Tuning a minibinder against an acyl-CoA thioesterase

The target is an acyl-CoA thioesterase from Eubacteriales, possibly a single domain of it: MQLRPYEHQIQYYETDQMKVVHHSNYIRWFEEARTDFMRQIGLPYEELEKKGILCPVLEASAKYLRMLKFGDTARIDLTIKEYNGIKLVISYQVVNKKTNMIHCKGETSHCFLTELGKPISLKKNYPVYHEKFISCMEPEETEEPDKLETAAEPQIDEKDNKKEKVEE

The starting design is a helical minibinder of 87 residues: MSVDERLEILFAEVKREYRRLARQARSEEERERYEEFARRKFTRGGVKLMEEYEDSDDFDEVERKVREAASRVIEEFEEYRRRQRRQ

Folding the sequences together gives this model.
């Protein structure tokens, strides 16, 4: 697929006295990545708002695996995990761009509401928007598996250094 | 009237009832807790109903299920309020 991931240059104010990113910033980065994703697929939030569609976050979670520090650049890889026209579940992987290691895994879930708070079925009420999400979920037939997910740990028998082999 | 339009009217009625009950709070902190509870229950319940009944042609069953869900949420809100009160 042609969607580009969102990149974030870590700022000094996002870190504590040890220059470690405070965990609350990851949720903000998820929102930024999601906003960018929606724009890329042709559904910017301002268009949804003009139609009277609210898209609140139902749940958000994050699992912090490795610390990020001031000076690092985070790449947020976003994937639609589940979508049925009523509920949308998005997965995030926060990767250190330099080391290619995963530092955080996250998930958010969303629904679509009228301004009165009634859930909307995009499948029934906004089929053009529905098809945009469906198109993002179709499997890509040209898979190059080594680059995106689990670059094997090549010379070290430890499992978690896969992204460090990014000489590519 | 479509199933979606009927549900929208019913959901608006339930949301108005939530707001009325939330305004009975006597502090901002209590009001915020009531509104958060109501919003979460209303939204999650509505999503579940839509996922289950969006393709239904049985207007009477859908209306009955929505009203049952609304009654249950109001009942849960009253129970939640009792647990939050010191009295």
């Amino acid at each position: 697929m042609q969607l580009r991931p969102y990149e974030h240059q870590i700022q000094y104010y996002e870190t504590d006295q040890m220059k470690v990113v405070h965990h609350s910033n990851y949720i903000r980065w998820f929102e930024e990545a999601r906003t960018d994703f929606m724009r890329q697929i042709g559904l910017p939030y301002e268009e949804l708002e003009k139609k009277g569609i609210l898209c609140p976050v139902l749940e958000a979670s994050a699992k912090y695996l490795r610390m990020l520090k001031f000076g690092d650049t985070a790449r947020i890889d976003l994937t639609i995990k589940e979508y049925n026209g009523i509920k949308l579940v998005i997965s995030y992987q926060v990767v250190n761009k330099k080391t290619n290691m995963i530092h955080c895994k996250g998930e958010t879930s969303h629904c679509f509401l009228t301004e009165l708070g009634k859930p909307i079925s995009l499948k029934k009420n906004y089929p053009v928007y529905h098809e945009k999400f469906i198109s993002c979920m179709e499997p890509e037939e040209t898979e190059e598996p080594d680059k995106l997910e689990t670059a094997a740990e090549p010379q070290i028998d430890e499992k978690d250094n896969k992204k460090e082999k990014v000489e590519e | 009237m479509s199933v979606d339009e009927r549900l929208e009217i019913l959901f608006a009625e339930v949301k108005r009832e939530y707001r009325r009950l939330a305004r009975q709070a006597r502090s901002e902190e209590e009001r915020e807790r009531y509104e958060e509870f109501a919003r979460r229950k209303f939204t999650r319940g509505g999503v579940k109903l839509m996922e289950e009944y969006e393709d239904s042609d049985d207007f009477d069953e859908v209306e009955r299920k929505v009203r049952e869900a609304a009654s249950r949420v109001i009942e849960e809100f009253e129970e939640y309020r009792r647990r939050q009160r010191r009295q």

The site consists mostly of target loops, one carrying N84, I86 and K87 and another stretch running from C111 to N125, beside a strand that holds L58. The binder's second helix lies across it, with T43 against target L113, V47 against C111 and P119, and M50 against I86, P119 and S121. Its first helix meets target K118, and the loop after the second helix reaches target K124.

All structures and changes in binding here are computed, with nothing measured. Each candidate adds one mutation to the working design, the best so far, and is compared with it.

D4E makes predicted binding about the same. In the first helix, D4 forms a salt bridge with target K118. The longer E4 rests against target K124 instead, while binder E8 takes over the bridge to K118. One acid appears to stand in for another, and the working design keeps D4.

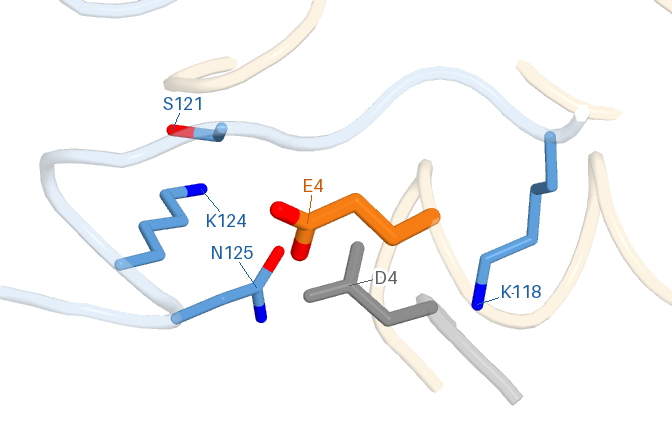
D4E near target K118, S121, K124 and N125, with the old side chain in gray, the new one in orange and target residues in blue. In every panel, a dashed line is a polar contact in that particular model; the description keeps to bonds found in a majority of the models.

The R44F mutant looks like a wash in the model. R44, on the second helix, donates a hydrogen bond to the backbone of target L58. Phenylalanine cannot do that, but it packs against the same leucine, plausibly an even trade. R44 stays.

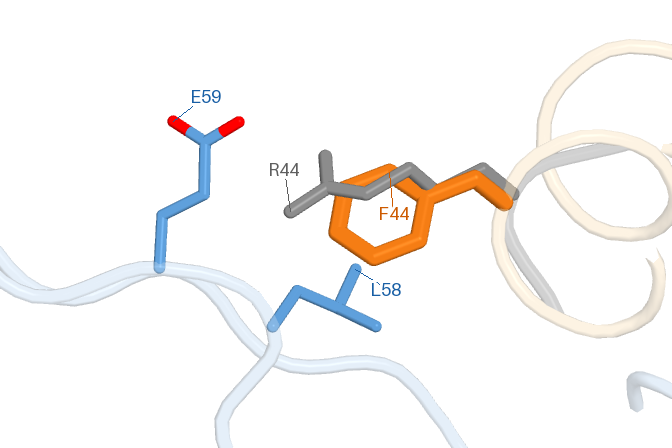
R44F beside target L58 and E59.

According to the structural model, E51D sharply decreases binding to the target. E51, late in the second helix, hydrogen-bonds to target N84 and leans on I86. Aspartate keeps the charge on a shorter arm, yet this mutant cannot be placed on the target with confidence, so no new contacts are available to explain the loss. It is dropped.

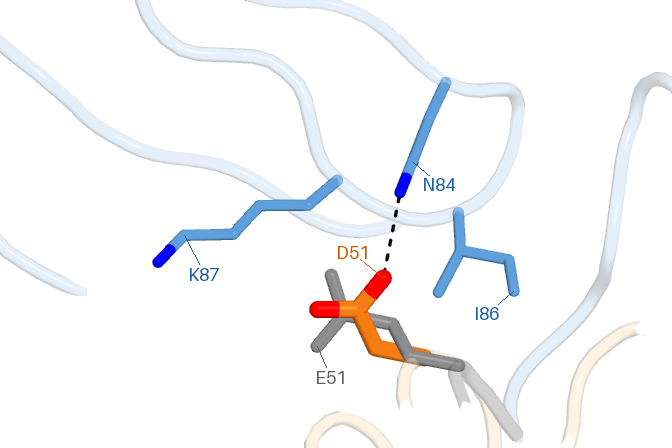
E51D with target N84, I86 and K87.

R85G makes no real difference to computed binding. Position 85, near the end of the third helix, has no consistent contact with the target as either residue. Elsewhere, binder E54 gains packing against target S121 and the bridge from D4 to target K118 lapses. The starting sequence remains the working design.

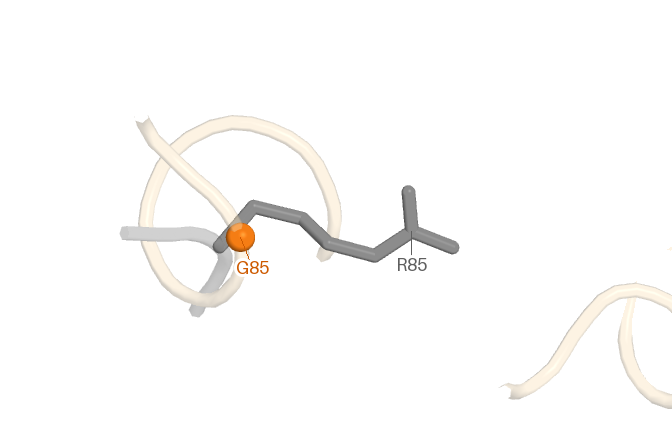
R85G, with the old binder laid onto the new pose and no target residue near enough to draw.

The T43Y mutant looks like a large improvement in the prediction. On the second helix, threonine touches only target L113. Tyrosine keeps that contact, extends to G117 and P119, and hydrogen-bonds to the G117 backbone. A broad ring with a polar tip seems well suited to this loop, which offers both nonpolar surface and accessible backbone.

The binder also shifts its pose. R40 now meets target L58, V47 meets I86 and E54 meets N84, while D4, E8 and F11 of the first helix let go of target K118. The gain may therefore owe something to the new seating as well as to the ring itself. T43Y enters the working design.

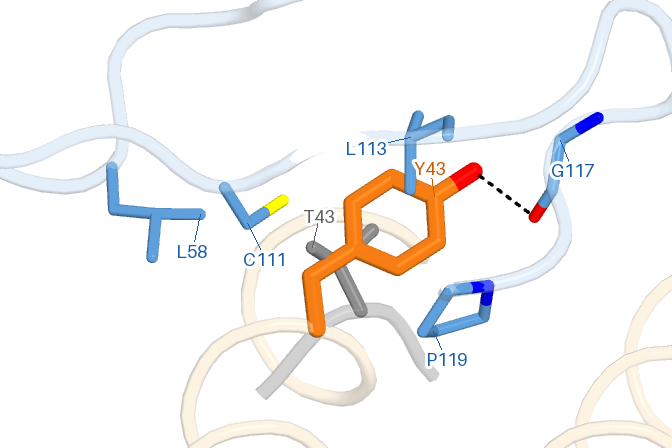
T43Y among target L58, C111, L113, G117 and P119.

According to the model, E51Q decreases binding. In the new pose, E51 hydrogen-bonds to target N84, packs against I86 and K87, and forms a salt bridge with K87. Neutral glutamine retains the packing but neither polar interaction. Binder E54 picks up a hydrogen bond to N84, and V47 loses touch with I86. Weaker polar anchoring at position 51 is a possible cause, and E51 stays.

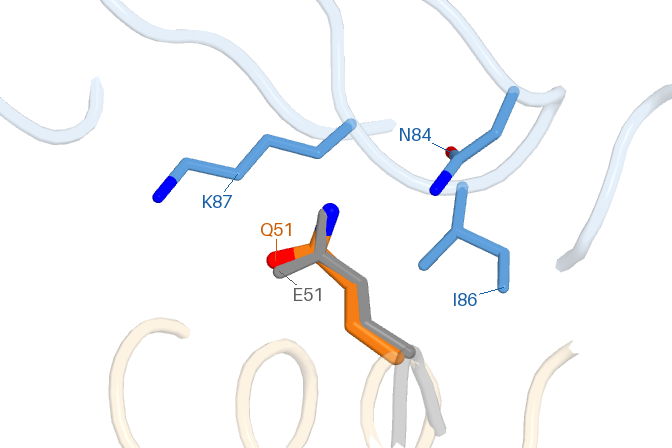
E51Q with target N84, I86 and K87.

A70H makes predicted binding much weaker. A70, on the third helix, sits against target K118. Histidine keeps that contact and adds packing and a backbone hydrogen bond at G117, while binder Y43 gains contact with target L58. These additions do not explain the loss, although a bulky ring may crowd the loop where Y43 already binds. The mutation is discarded.

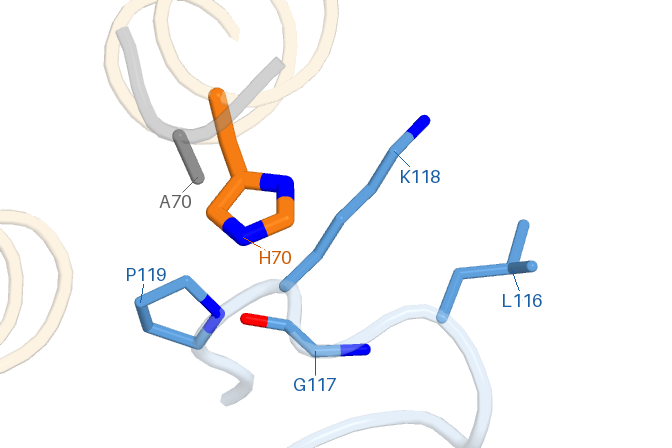
A70H against target L116, G117, K118 and P119.

Tried again with Y43 in place, R44F looks like a step backward in the model. Arginine now lies along both L58 and E59 of the target, whereas phenylalanine reaches only L58. Binder R40 also loses L58, and Y43 loses its hydrogen bond to target G117. The mutation that was neutral earlier probably costs more because the pose has changed what R44 does. Arginine is kept.

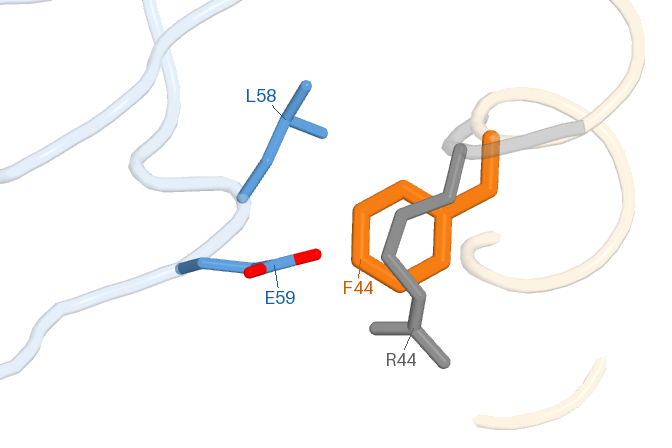
R44F in the Y43 background, beside target L58 and E59.

The structural model has V66W greatly decreasing binding to the target. V66, on the third helix, packs against target P119. With tryptophan there, no reliable bound arrangement emerges, which suggests that a spot fitted to a compact valine cannot accept so large a substitute. V66 stays.

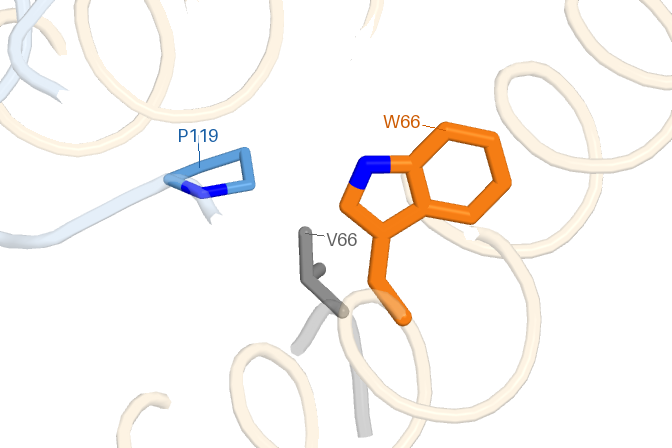
V66W near target P119, with the variant laid onto the earlier design's pose.

R40I leaves expected binding essentially unchanged. Arginine and isoleucine at this second-helix position both pack against target L58. The contact seems to need only a stretch of hydrocarbon, which either can supply. With nothing gained, the working design retains R40.

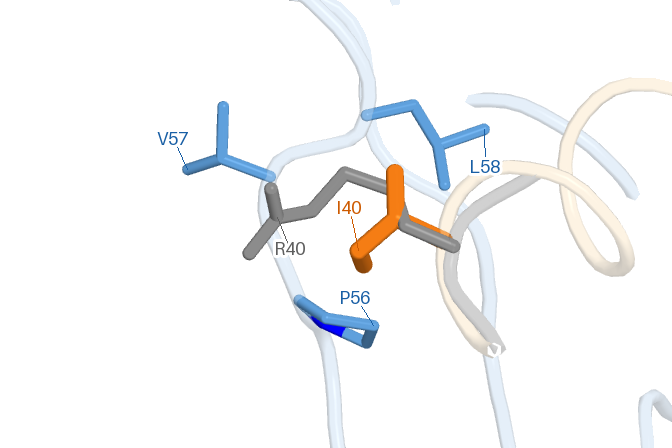
R40I next to target P56, V57 and L58.

The F42L mutant comes out of the prediction as a step backward. F42, on the second helix, touches target P119, and the smaller leucine has no lasting contact with the target. Its neighbors rearrange too: Y43 gains target P56 and L58 but loses its G117 hydrogen bond, R44 trades E59 for a hydrogen bond to the L58 backbone, and R40 leaves L58. Aromatic rings pack well against proline, so that missing contact is a plausible cause. F42 is retained.

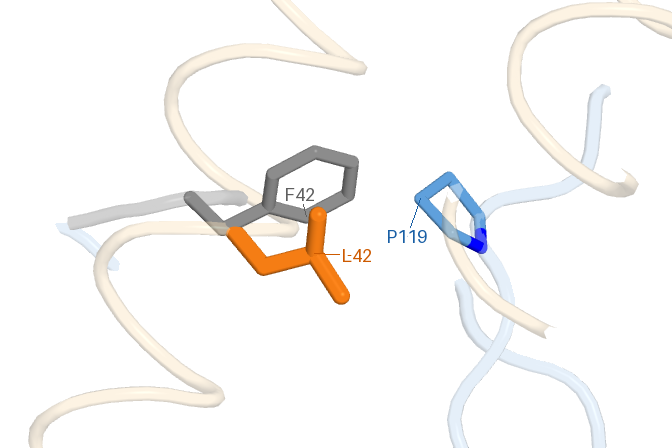
F42L near target P119.

According to the structural model, R40W strongly decreases binding. Tryptophan gives up the contact with target L58 that both arginine and isoleucine make, and finds no stable replacement. Hydrophobicity alone is apparently not enough here, and the wide, rigid ring may fit poorly. The mutation is set aside.

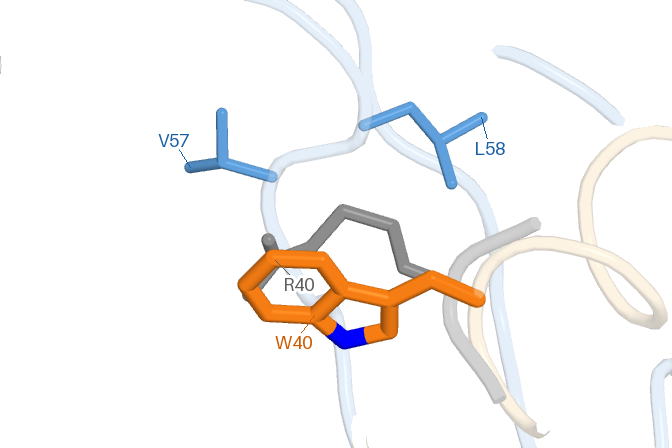
R40W beside target V57 and L58.

E51N makes computed binding about the same. Asparagine keeps the hydrogen bond to target N84 while giving up the I86 and K87 contacts, including the salt bridge. Binder R40, Y43 and R44 rearrange just as they do with F42L, this time at no clear cost, which strengthens the case that F42's own contact matters.

Since asparagine is tolerated and glutamine fares worse, the bond to N84 may count for more than the charge. Aspartate is as short as asparagine, so length alone cannot explain its poor showing, though it was tried before T43Y. E51 remains.

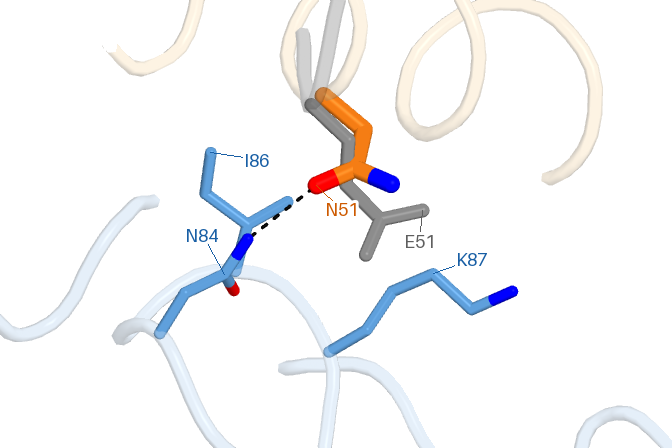
E51N with target N84, I86 and K87.

The V66K mutant looks like a big step backward in the model. The valine against target P119 becomes a long, charged lysine, and again no trustworthy pose is found. Lysine and tryptophan differ in chemistry but both outsize valine, pointing to limited room, and burying a charge could add to the cost. Valine is kept.

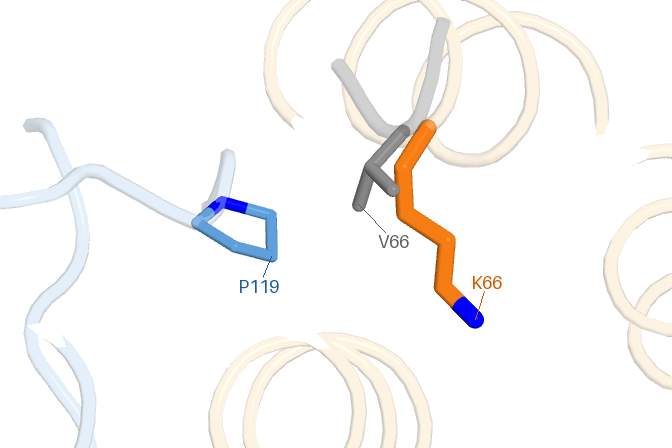
V66K near target P119, with the variant laid onto the earlier design's pose.

According to the structural model, R67G increases binding to the target. On the third helix, R67 presses against target K118, whereas glycine only grazes it. Binder E63 gains contact with target I120, while V47 loses I86, and both A70 and S71 lose K118, the latter giving up a hydrogen bond. Removing a bulky positive side chain from beside a lysine may relieve repulsion or crowding and let the helix settle. R67G joins the working design.

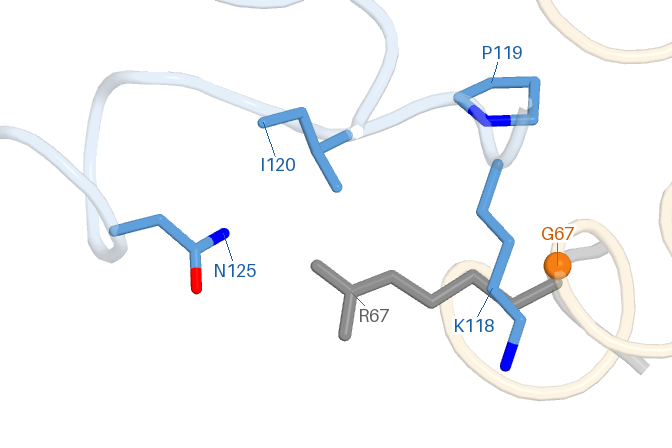
R67G near target K118, P119, I120 and N125.

The best design overall is T43Y+R67G, predicted to bind far better than the start and with a confidently modelled interface: MSVDERLEILFAEVKREYRRLARQARSEEERERYEEFARRKFYRGGVKLMEEYEDSDDFDEVERKVGEAASRVIEEFEEYRRRQRRQ

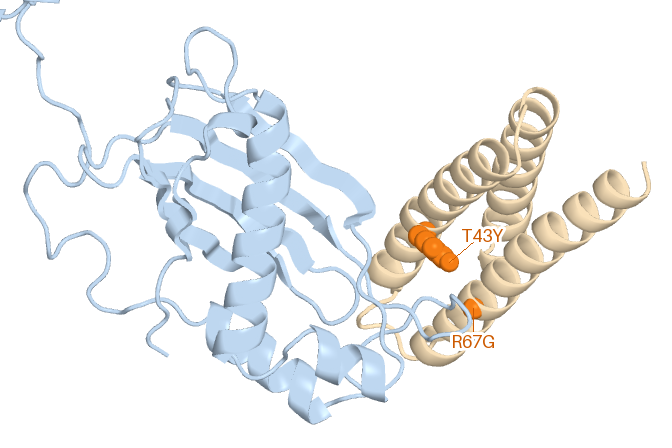
The whole final complex, with the target in pale blue, the binder in pale orange and the side chains that differ from the start as orange spheres.

For this target, the predictions favor a binder whose second and third helices close around the loop bearing P119. Tyrosine at binder position 43 covers target L113 and P119 and bonds to the G117 backbone. Compact V66 and nonpolar M50 also meet P119, and phenylalanine is preferred to leucine at 42. Along the strand, arginine suits position 44, against target L58 and E59, while position 40 accepts arginine or isoleucine. Position 51 appears to want a hydrogen bond to target N84, from glutamate or asparagine.

The final model also places binder V47 against target L58, K87 and C111, E54 and F59 against I86, D60 in a salt bridge with K124, and E63 in hydrogen bonds with S121 and N125, though none of these positions was varied. Facing target K118, the predictions favor small residues, glycine at 67 and alanine at 70. They argue against larger side chains at 66, histidine at 70, tryptophan at 40, aspartate or glutamine at 51, and phenylalanine at 44 once Y43 is in place.